The target is ArsD, the arsenical resistance operon transcriptional repressor from Longimonas, or possibly one domain of it: MPLPTFSASLNRTKATMPKEATMPTIDVFDPPMCCSTGVCGPEADETLVAFSGALRKLRRHGAEVTRYNPSTTPEAFMDTAVVYDALMDDGHDVLPLILVDGEIVHTGDYPSRDELNQLVGLEPA

The starting binder is a nanobody (VHH) of 126 residues: EVQLLESGGGLVQAGDSLRLSCAASGRIYSIYRIGWFRQAPGKEREFVAAIIWVFGSTYYADSVKGRFTISRDNAKNTVYLQMNSLKPEDTAIYYCAASTKYTDDDEMTEEEVDYWGQGTQVTVSS

The site is largely helical and hydrophobic. The target's helices supply Pro74, Glu75, Phe77, Met78, Tyr84, Leu87 and Met88, and a loop adds Pro70, Ser71 and Thr72. The nanobody meets this surface with Tyr29 and Tyr32 of CDR1, Trp53, Val54 and Phe55 of CDR2, Tyr102 of CDR3, and framework residues Arg72 and Asn74. Numbering runs sequentially along each chain and follows no antibody scheme.

All structures and outcomes here are computed, and none is measured. Each mutant carries one or more swaps in the binder and is compared with the parent, the best design so far.

The first mutant combines p.Tyr29Arg and p.Phe55Leu. In the parent, Tyr29 lies against target Tyr84, and Phe55 against target Pro70 and Phe77. Think of the pair as a predicted downgrade to binding. The mutant has no reliable docked structure, so its contacts cannot be read. Losing aromatic rings from both loops may cost too much packing, but neither swap can be blamed individually.

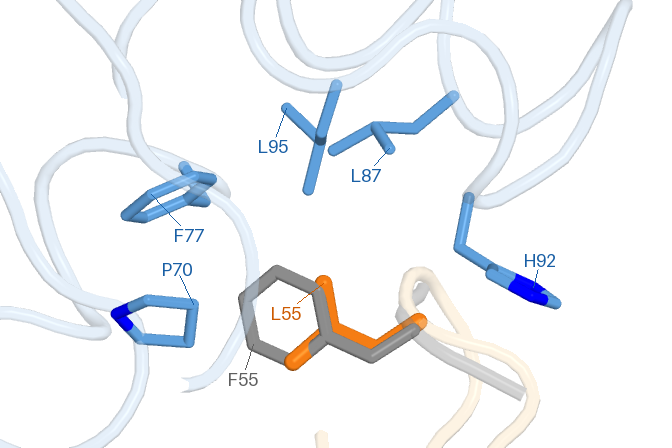
Binder swap p.Phe55Leu near target Pro70 and Phe77, with the old side chain gray, the new one orange and target residues blue. These views use one predicted model apiece and draw its polar contacts as dashes; the text follows the consensus of the predictions, so the two can differ.

The next swap, p.Trp53Leu, replaces a CDR2 indole that rests on target Met88. The predicted annotation for the binder is that this swap makes it bind the target better. Leu53 still touches Met88, so the gain involves no new partner. A smaller aliphatic side chain probably fits the flexible methionine more comfortably. This mutant becomes the parent.

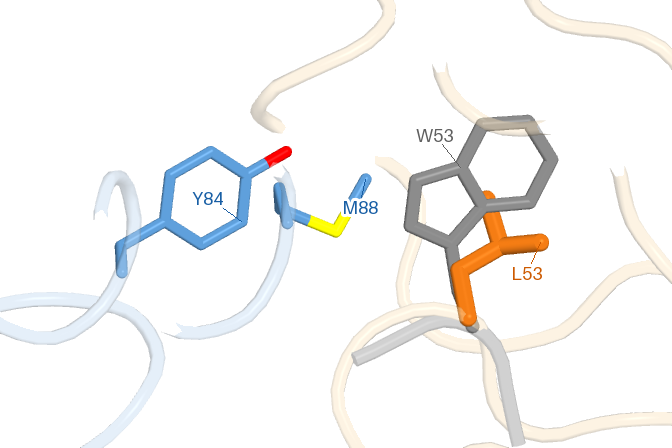
Binder swap p.Trp53Leu beside target Tyr84 and Met88.

In CDR3, p.Tyr102Arg comes with p.Asp104Thr. Tyr102 covers target Pro74, Glu75 and Met78, whereas Asp104 only grazes target Ser71. The predicted call is far worse. No dependable binding arrangement emerges. Although arginine could in principle pair with Glu75, its charge may sit poorly over the proline and methionine. The threonine may also contribute.

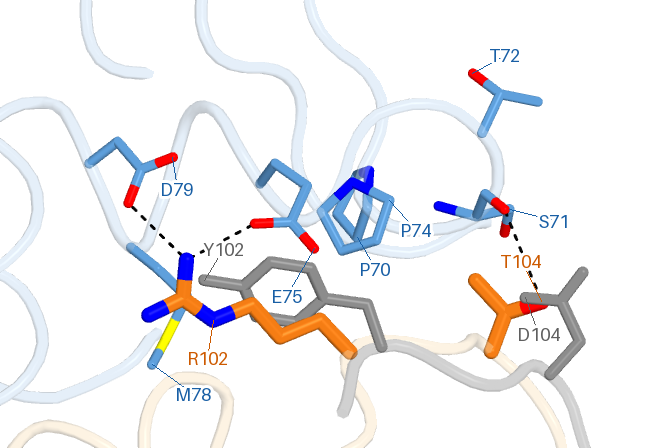
Binder swaps p.Tyr102Arg and p.Asp104Thr near target Ser71, Pro74, Glu75 and Met78.

Another mutant carries p.Leu53Trp, p.Val54Ile and p.Lys101Thr. Leu53 touches target Met88, Val54 nestles among target Met78, Tyr84 and Leu87, and Lys101 has no lasting partner. Think of this set as a large downgrade to predicted binding. Trp53 keeps Met88, and Thr101 stays off the target. Ile54 gains Phe77 and Met88 but loses Leu87, while binder Tyr32 slips off Met78. Enlarging adjacent residues may crowd CDR2.

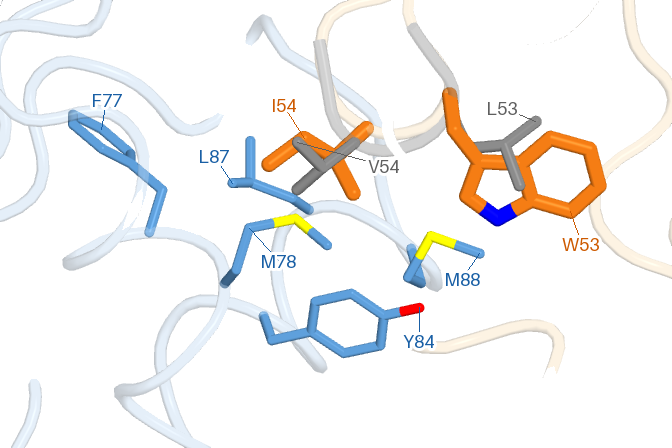
Binder swaps p.Val54Ile and p.Leu53Trp with target Phe77, Met78, Tyr84, Leu87 and Met88.

Next come p.Tyr29Lys, p.Leu53Trp and p.Phe55Val, at residues that respectively touch target Tyr84, Met88, and the Pro70–Phe77 patch. These swaps are annotated as making the binder's predicted binding far worse. Its placement on the target becomes uncertain. Valine is plausibly too short to cover the patch as phenylalanine does, though the other swaps may share the cost.

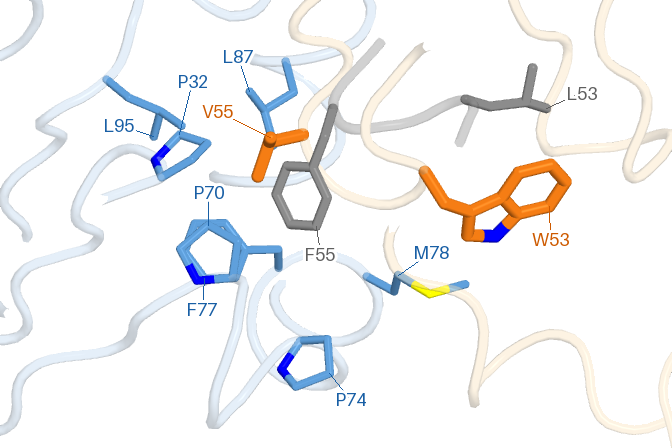
Binder swaps p.Phe55Val and p.Leu53Trp near target Pro70, Pro74, Phe77 and Leu87.

The swaps p.Tyr29Asp, p.Ile31Ala and p.Phe55Tyr alter the ring on target Tyr84, a light touch on target Met78, and the ring on target Pro70 and Phe77. The computed call is far worse. Again there is no trustworthy complex to inspect. Asp29 might be repelled by target Asp85, alanine might leave CDR1 underpacked, and the hydroxyl of Tyr55 might be buried without a partner.

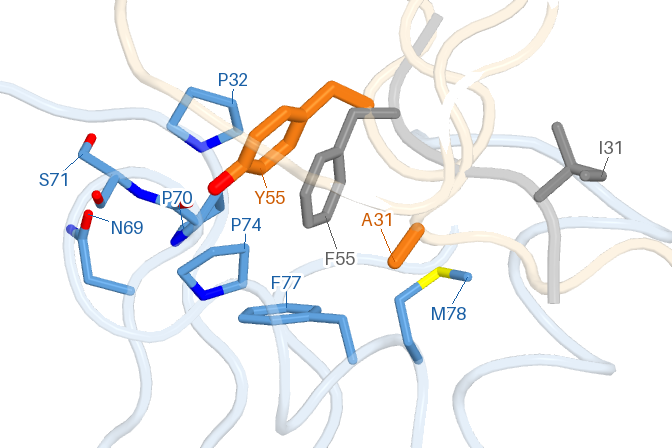
Binder swaps p.Phe55Tyr and p.Ile31Ala, overlaid on the parent's pose, near target Pro70, Phe77 and Met78.

Now p.Tyr29Arg is paired with p.Leu53Trp, changing residues that contact target Tyr84 and Met88, respectively. Think of the combination as a downgrade to modelled binding. Arg29 holds on to Tyr84 and forms a salt bridge with target Asp85, while Trp53 stays on Met88. Since leucine has already outperformed tryptophan here, the reversal may outweigh anything the salt bridge offers.

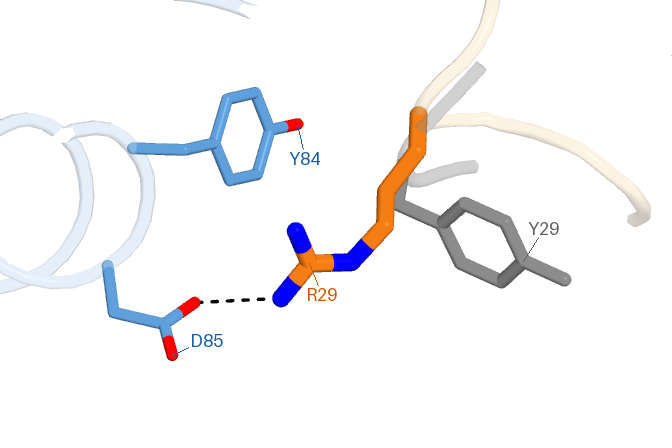
Binder swap p.Tyr29Arg beside target Tyr84 and Asp85.

The following mutant has p.Val54Ile, p.Tyr102Ser and p.Asp104Thr. Val54 sits against target Met78, Tyr84 and Leu87; Tyr102 spans target Pro74, Glu75 and Met78; and Asp104 brushes target Ser71. The annotation is that the binder is expected to bind worse. Ile54 adds Phe77 and Met88, but Ser102 retains only Pro74, and Thr104 makes no persistent contact. Serine probably leaves too much of the helix uncovered.

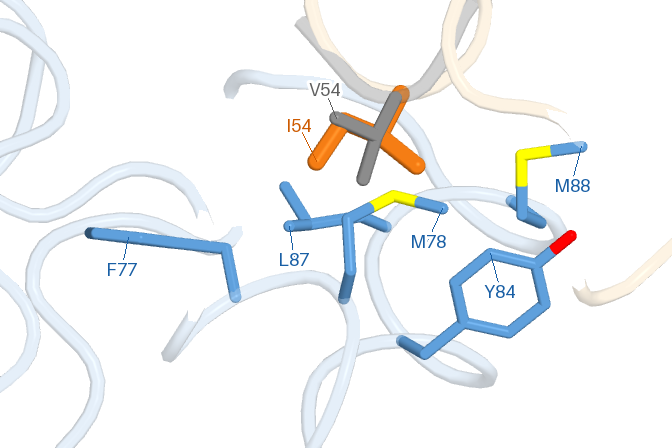
Binder swap p.Val54Ile among target Phe77, Met78, Tyr84, Leu87 and Met88.

Consider p.Tyr29Arg with p.Tyr102Ile, replacing the tyrosine on target Tyr84 and the one across target Pro74, Glu75 and Met78. The call on predicted binding is better. Arg29 packs against Tyr84 and hydrogen-bonds to the backbone of Met78. Ile102 keeps the old tyrosine's partners, although binder Tyr32 loses Pro74. Position 102 appears to need nonpolar bulk but no ring, and arginine may help by adding a polar anchor. The credit cannot be divided, and both swaps pass into the new parent.

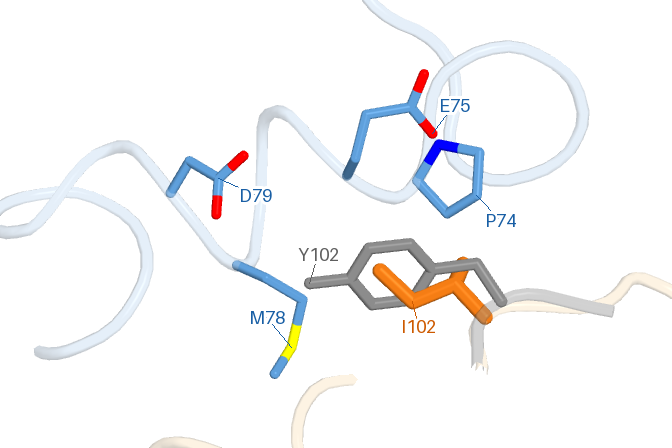
Binder swap p.Tyr102Ile against target Pro74, Glu75 and Met78.

On this background, p.Leu53Trp is tested alone, at the contact with target Met88. Think of it as a large predicted downgrade. Trp53 still touches Met88, and binder Arg29 even gains a salt bridge to target Asp85. The contacts do not explain the loss, but the single swap confirms the modelled preference for leucine, perhaps because the indole shifts how the loops settle.

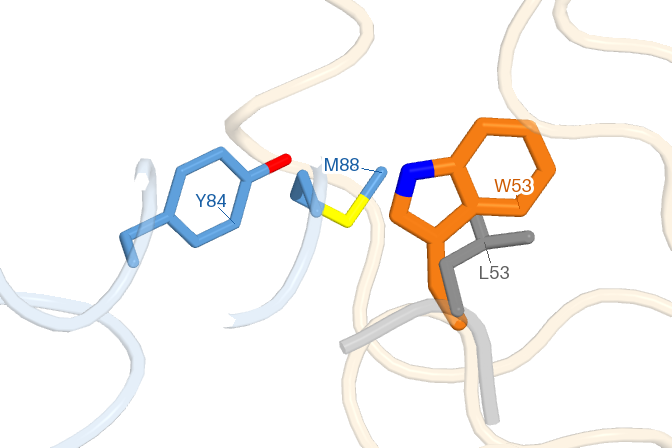
Binder swap p.Leu53Trp next to target Tyr84 and Met88.

Two conservative swaps follow, p.Leu53Ile and p.Phe55Leu. Leu53 rests on target Met88, and Phe55 now covers target Pro70, Pro74 and Phe77. The annotation here reads far worse predicted binding. Ile53 keeps Met88, while Leu55 loses Pro74, which binder Tyr32 regains. Leucine may lack the breadth of the ring, or isoleucine's branch near the backbone may strain the loop. Hydrophobicity alone seems insufficient.

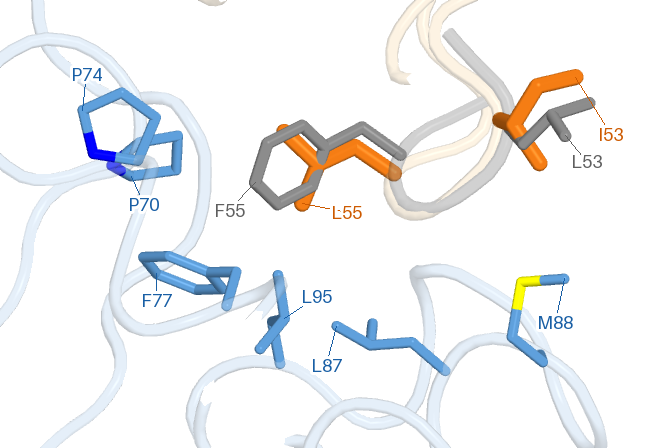
Binder swaps p.Phe55Leu and p.Leu53Ile with target Pro70, Pro74, Phe77 and Met88.

The next mutant joins p.Leu53Trp, p.Val54Ile and p.Met108Ile. Leu53 meets target Met88, Val54 meets target Met78, Tyr84 and Leu87, and Met108 in CDR3 has no regular partner. The modelled call is far worse. Trp53 retains Met88, Ile54 adds Phe77 and Met88, and Ile108 stays out of contact. Binder Arg29 also bridges to target Asp85, and binder Tyr32 recovers target Pro74. Despite these additions, the tryptophan could account for the loss, given its effect alone.

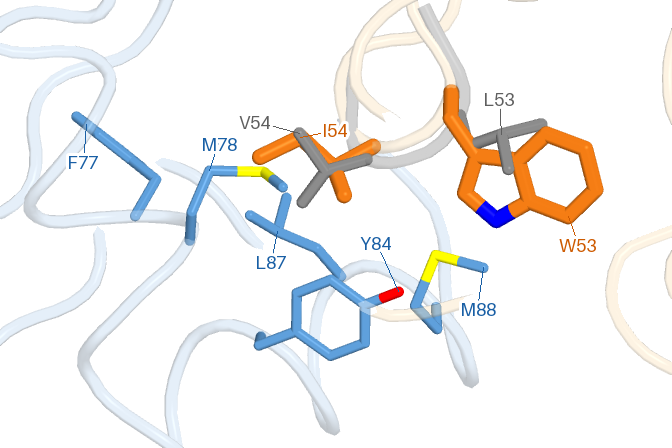
Binder swaps p.Val54Ile and p.Leu53Trp facing target Phe77, Met78, Tyr84, Leu87 and Met88.

With p.Leu53Val, p.Val54Phe and p.Ile102Val, the changes fall on the residues touching target Met88, the Met78–Tyr84–Leu87 cluster, and the Pro74–Glu75–Met78 surface, respectively. Think of them as a steep downgrade to expected binding. The mutant finds no convincing position on the target. Phenylalanine may overfill the space at 54, while the shorter side chains at 53 and 102 may leave gaps.

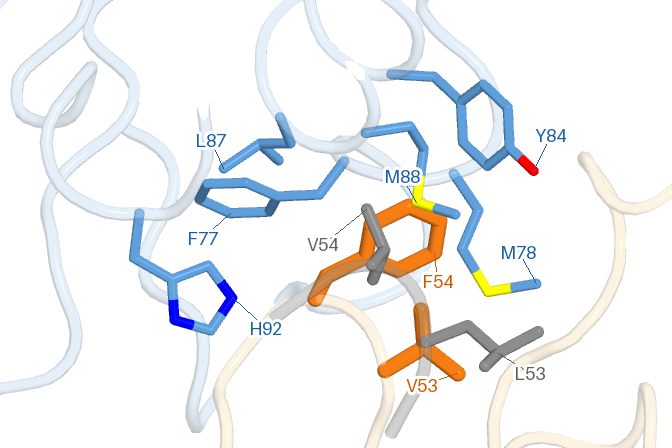
Binder swaps p.Val54Phe and p.Leu53Val near target Met78, Tyr84, Leu87 and Met88.

The single swap p.Ile31Phe enlarges a CDR1 residue that only skims target Met78. The predicted annotation is that it makes the binder bind far worse. Phe31 lightly touches Met78 and Tyr84. Binder Arg29 gains a backbone hydrogen bond with target Tyr84 and a salt bridge with target Asp85, and binder Arg72 packs against target Met88. These contacts do not account for the decline. Position 31 may mainly support the loop's shape, which a ring could disturb.

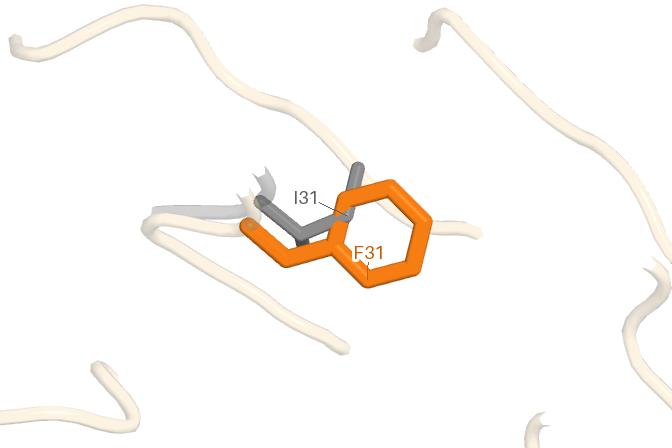
Binder swap p.Ile31Phe, with no target residue close enough to be drawn.

Another set comprises p.Ile31Val, p.Arg33Ser and p.Val54Ile. Ile31 skims target Met78, Arg33 makes no stable contact, and Val54 lies against target Met78, Tyr84 and Leu87. The predicted call is worse. Val31 still skims Met78, Ser33 has no partner, and Ile54 trades Leu87 for Phe77 and Met88. Binder Arg29 again bridges to target Asp85. Isoleucine may fit less well despite its reach, or the CDR1 swaps may weaken the loop's support.

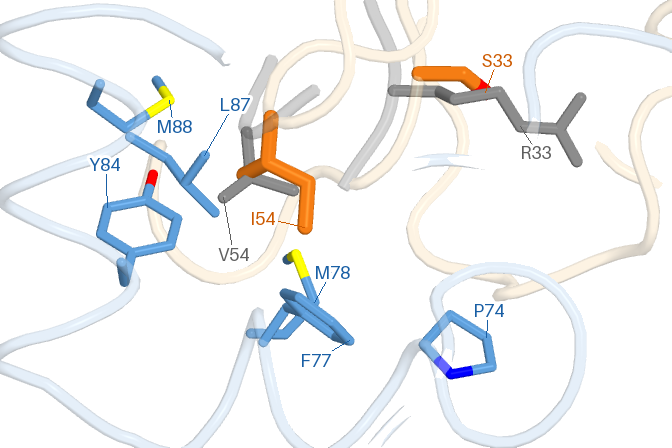
Binder swaps p.Val54Ile and p.Arg33Ser, with target Phe77, Met78, Tyr84, Leu87 and Met88.

Back in CDR3, p.Asp104His, p.Thr109Arg and p.Glu111Ser replace residues that have no steady hold on the target in this parent. Think of the set as a predicted upgrade to binding. His104 hydrogen-bonds to the backbone of target Ser71 and packs against target Thr72 and Pro74, while Arg109 and Ser111 remain out of contact. Histidine, offering both a flat ring and polar nitrogens, is the likeliest contributor, although it is not tested alone. Reducing CDR3's negative charge may also help near target Glu75. All three swaps are kept.

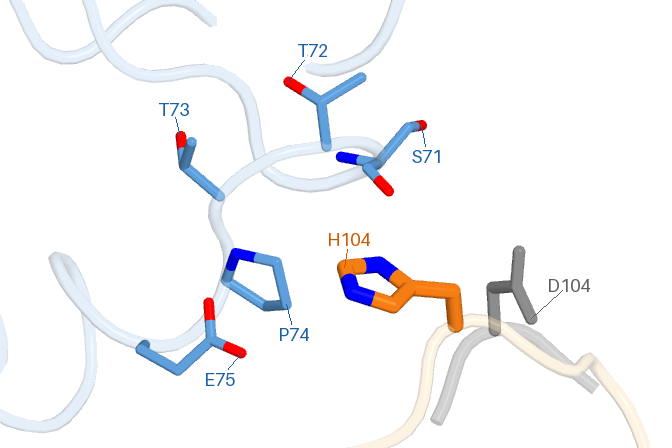
Binder swap p.Asp104His beside target Ser71, Thr72 and Pro74.

This last mutant is the best overall, with a confidently modelled interface and far better predicted binding than the starting nanobody. It carries p.Tyr29Arg, p.Trp53Leu, p.Tyr102Ile, p.Asp104His, p.Thr109Arg and p.Glu111Ser.

Its sequence is: EVQLLESGGGLVQAGDSLRLSCAASGRIRSIYRIGWFRQAPGKEREFVAAIILVFGSTYYADSVKGRFTISRDNAKNTVYLQMNSLKPEDTAIYYCAASTKITHDDEMRESEVDYWGQGTQVTVSS

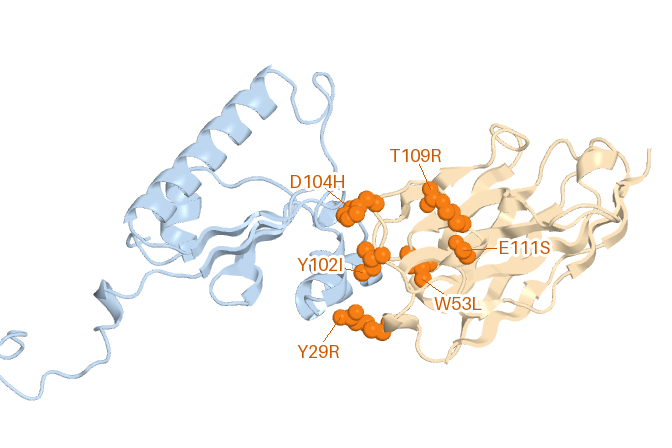
The whole final complex, with the target pale blue, the binder pale orange and side chains that differ from the start shown as orange spheres.

For this target, the predictions favor a closely fitted hydrophobic center with hydrogen bonds to the target backbone at its edges. In the binder's CDR2, they favor leucine at 53 against target Met88, compact valine at 54 against target Met78, Tyr84 and Leu87, and phenylalanine at 55 over target Pro70, Pro74 and Phe77. Binder Tyr32 and a substantial nonpolar residue at 102, such as isoleucine, cover target Pro74 and Met78, while framework Asn74 rests on target Met88. At the edges, the favored design uses Arg29 and His104, which both pack and reach the backbone, at target Met78 and Ser71 respectively.

The predictions most clearly disfavor tryptophan at binder position 53 and phenylalanine at 31. They also argue against enlarging Val54, replacing Phe55, or putting a charged or small residue at 102, though those swaps appear only in combinations. Extra contacts are a poor guide by themselves: the salt bridge to target Asp85 and the wider reach of binder Ile54 occur only in mutants predicted to bind worse than their parents.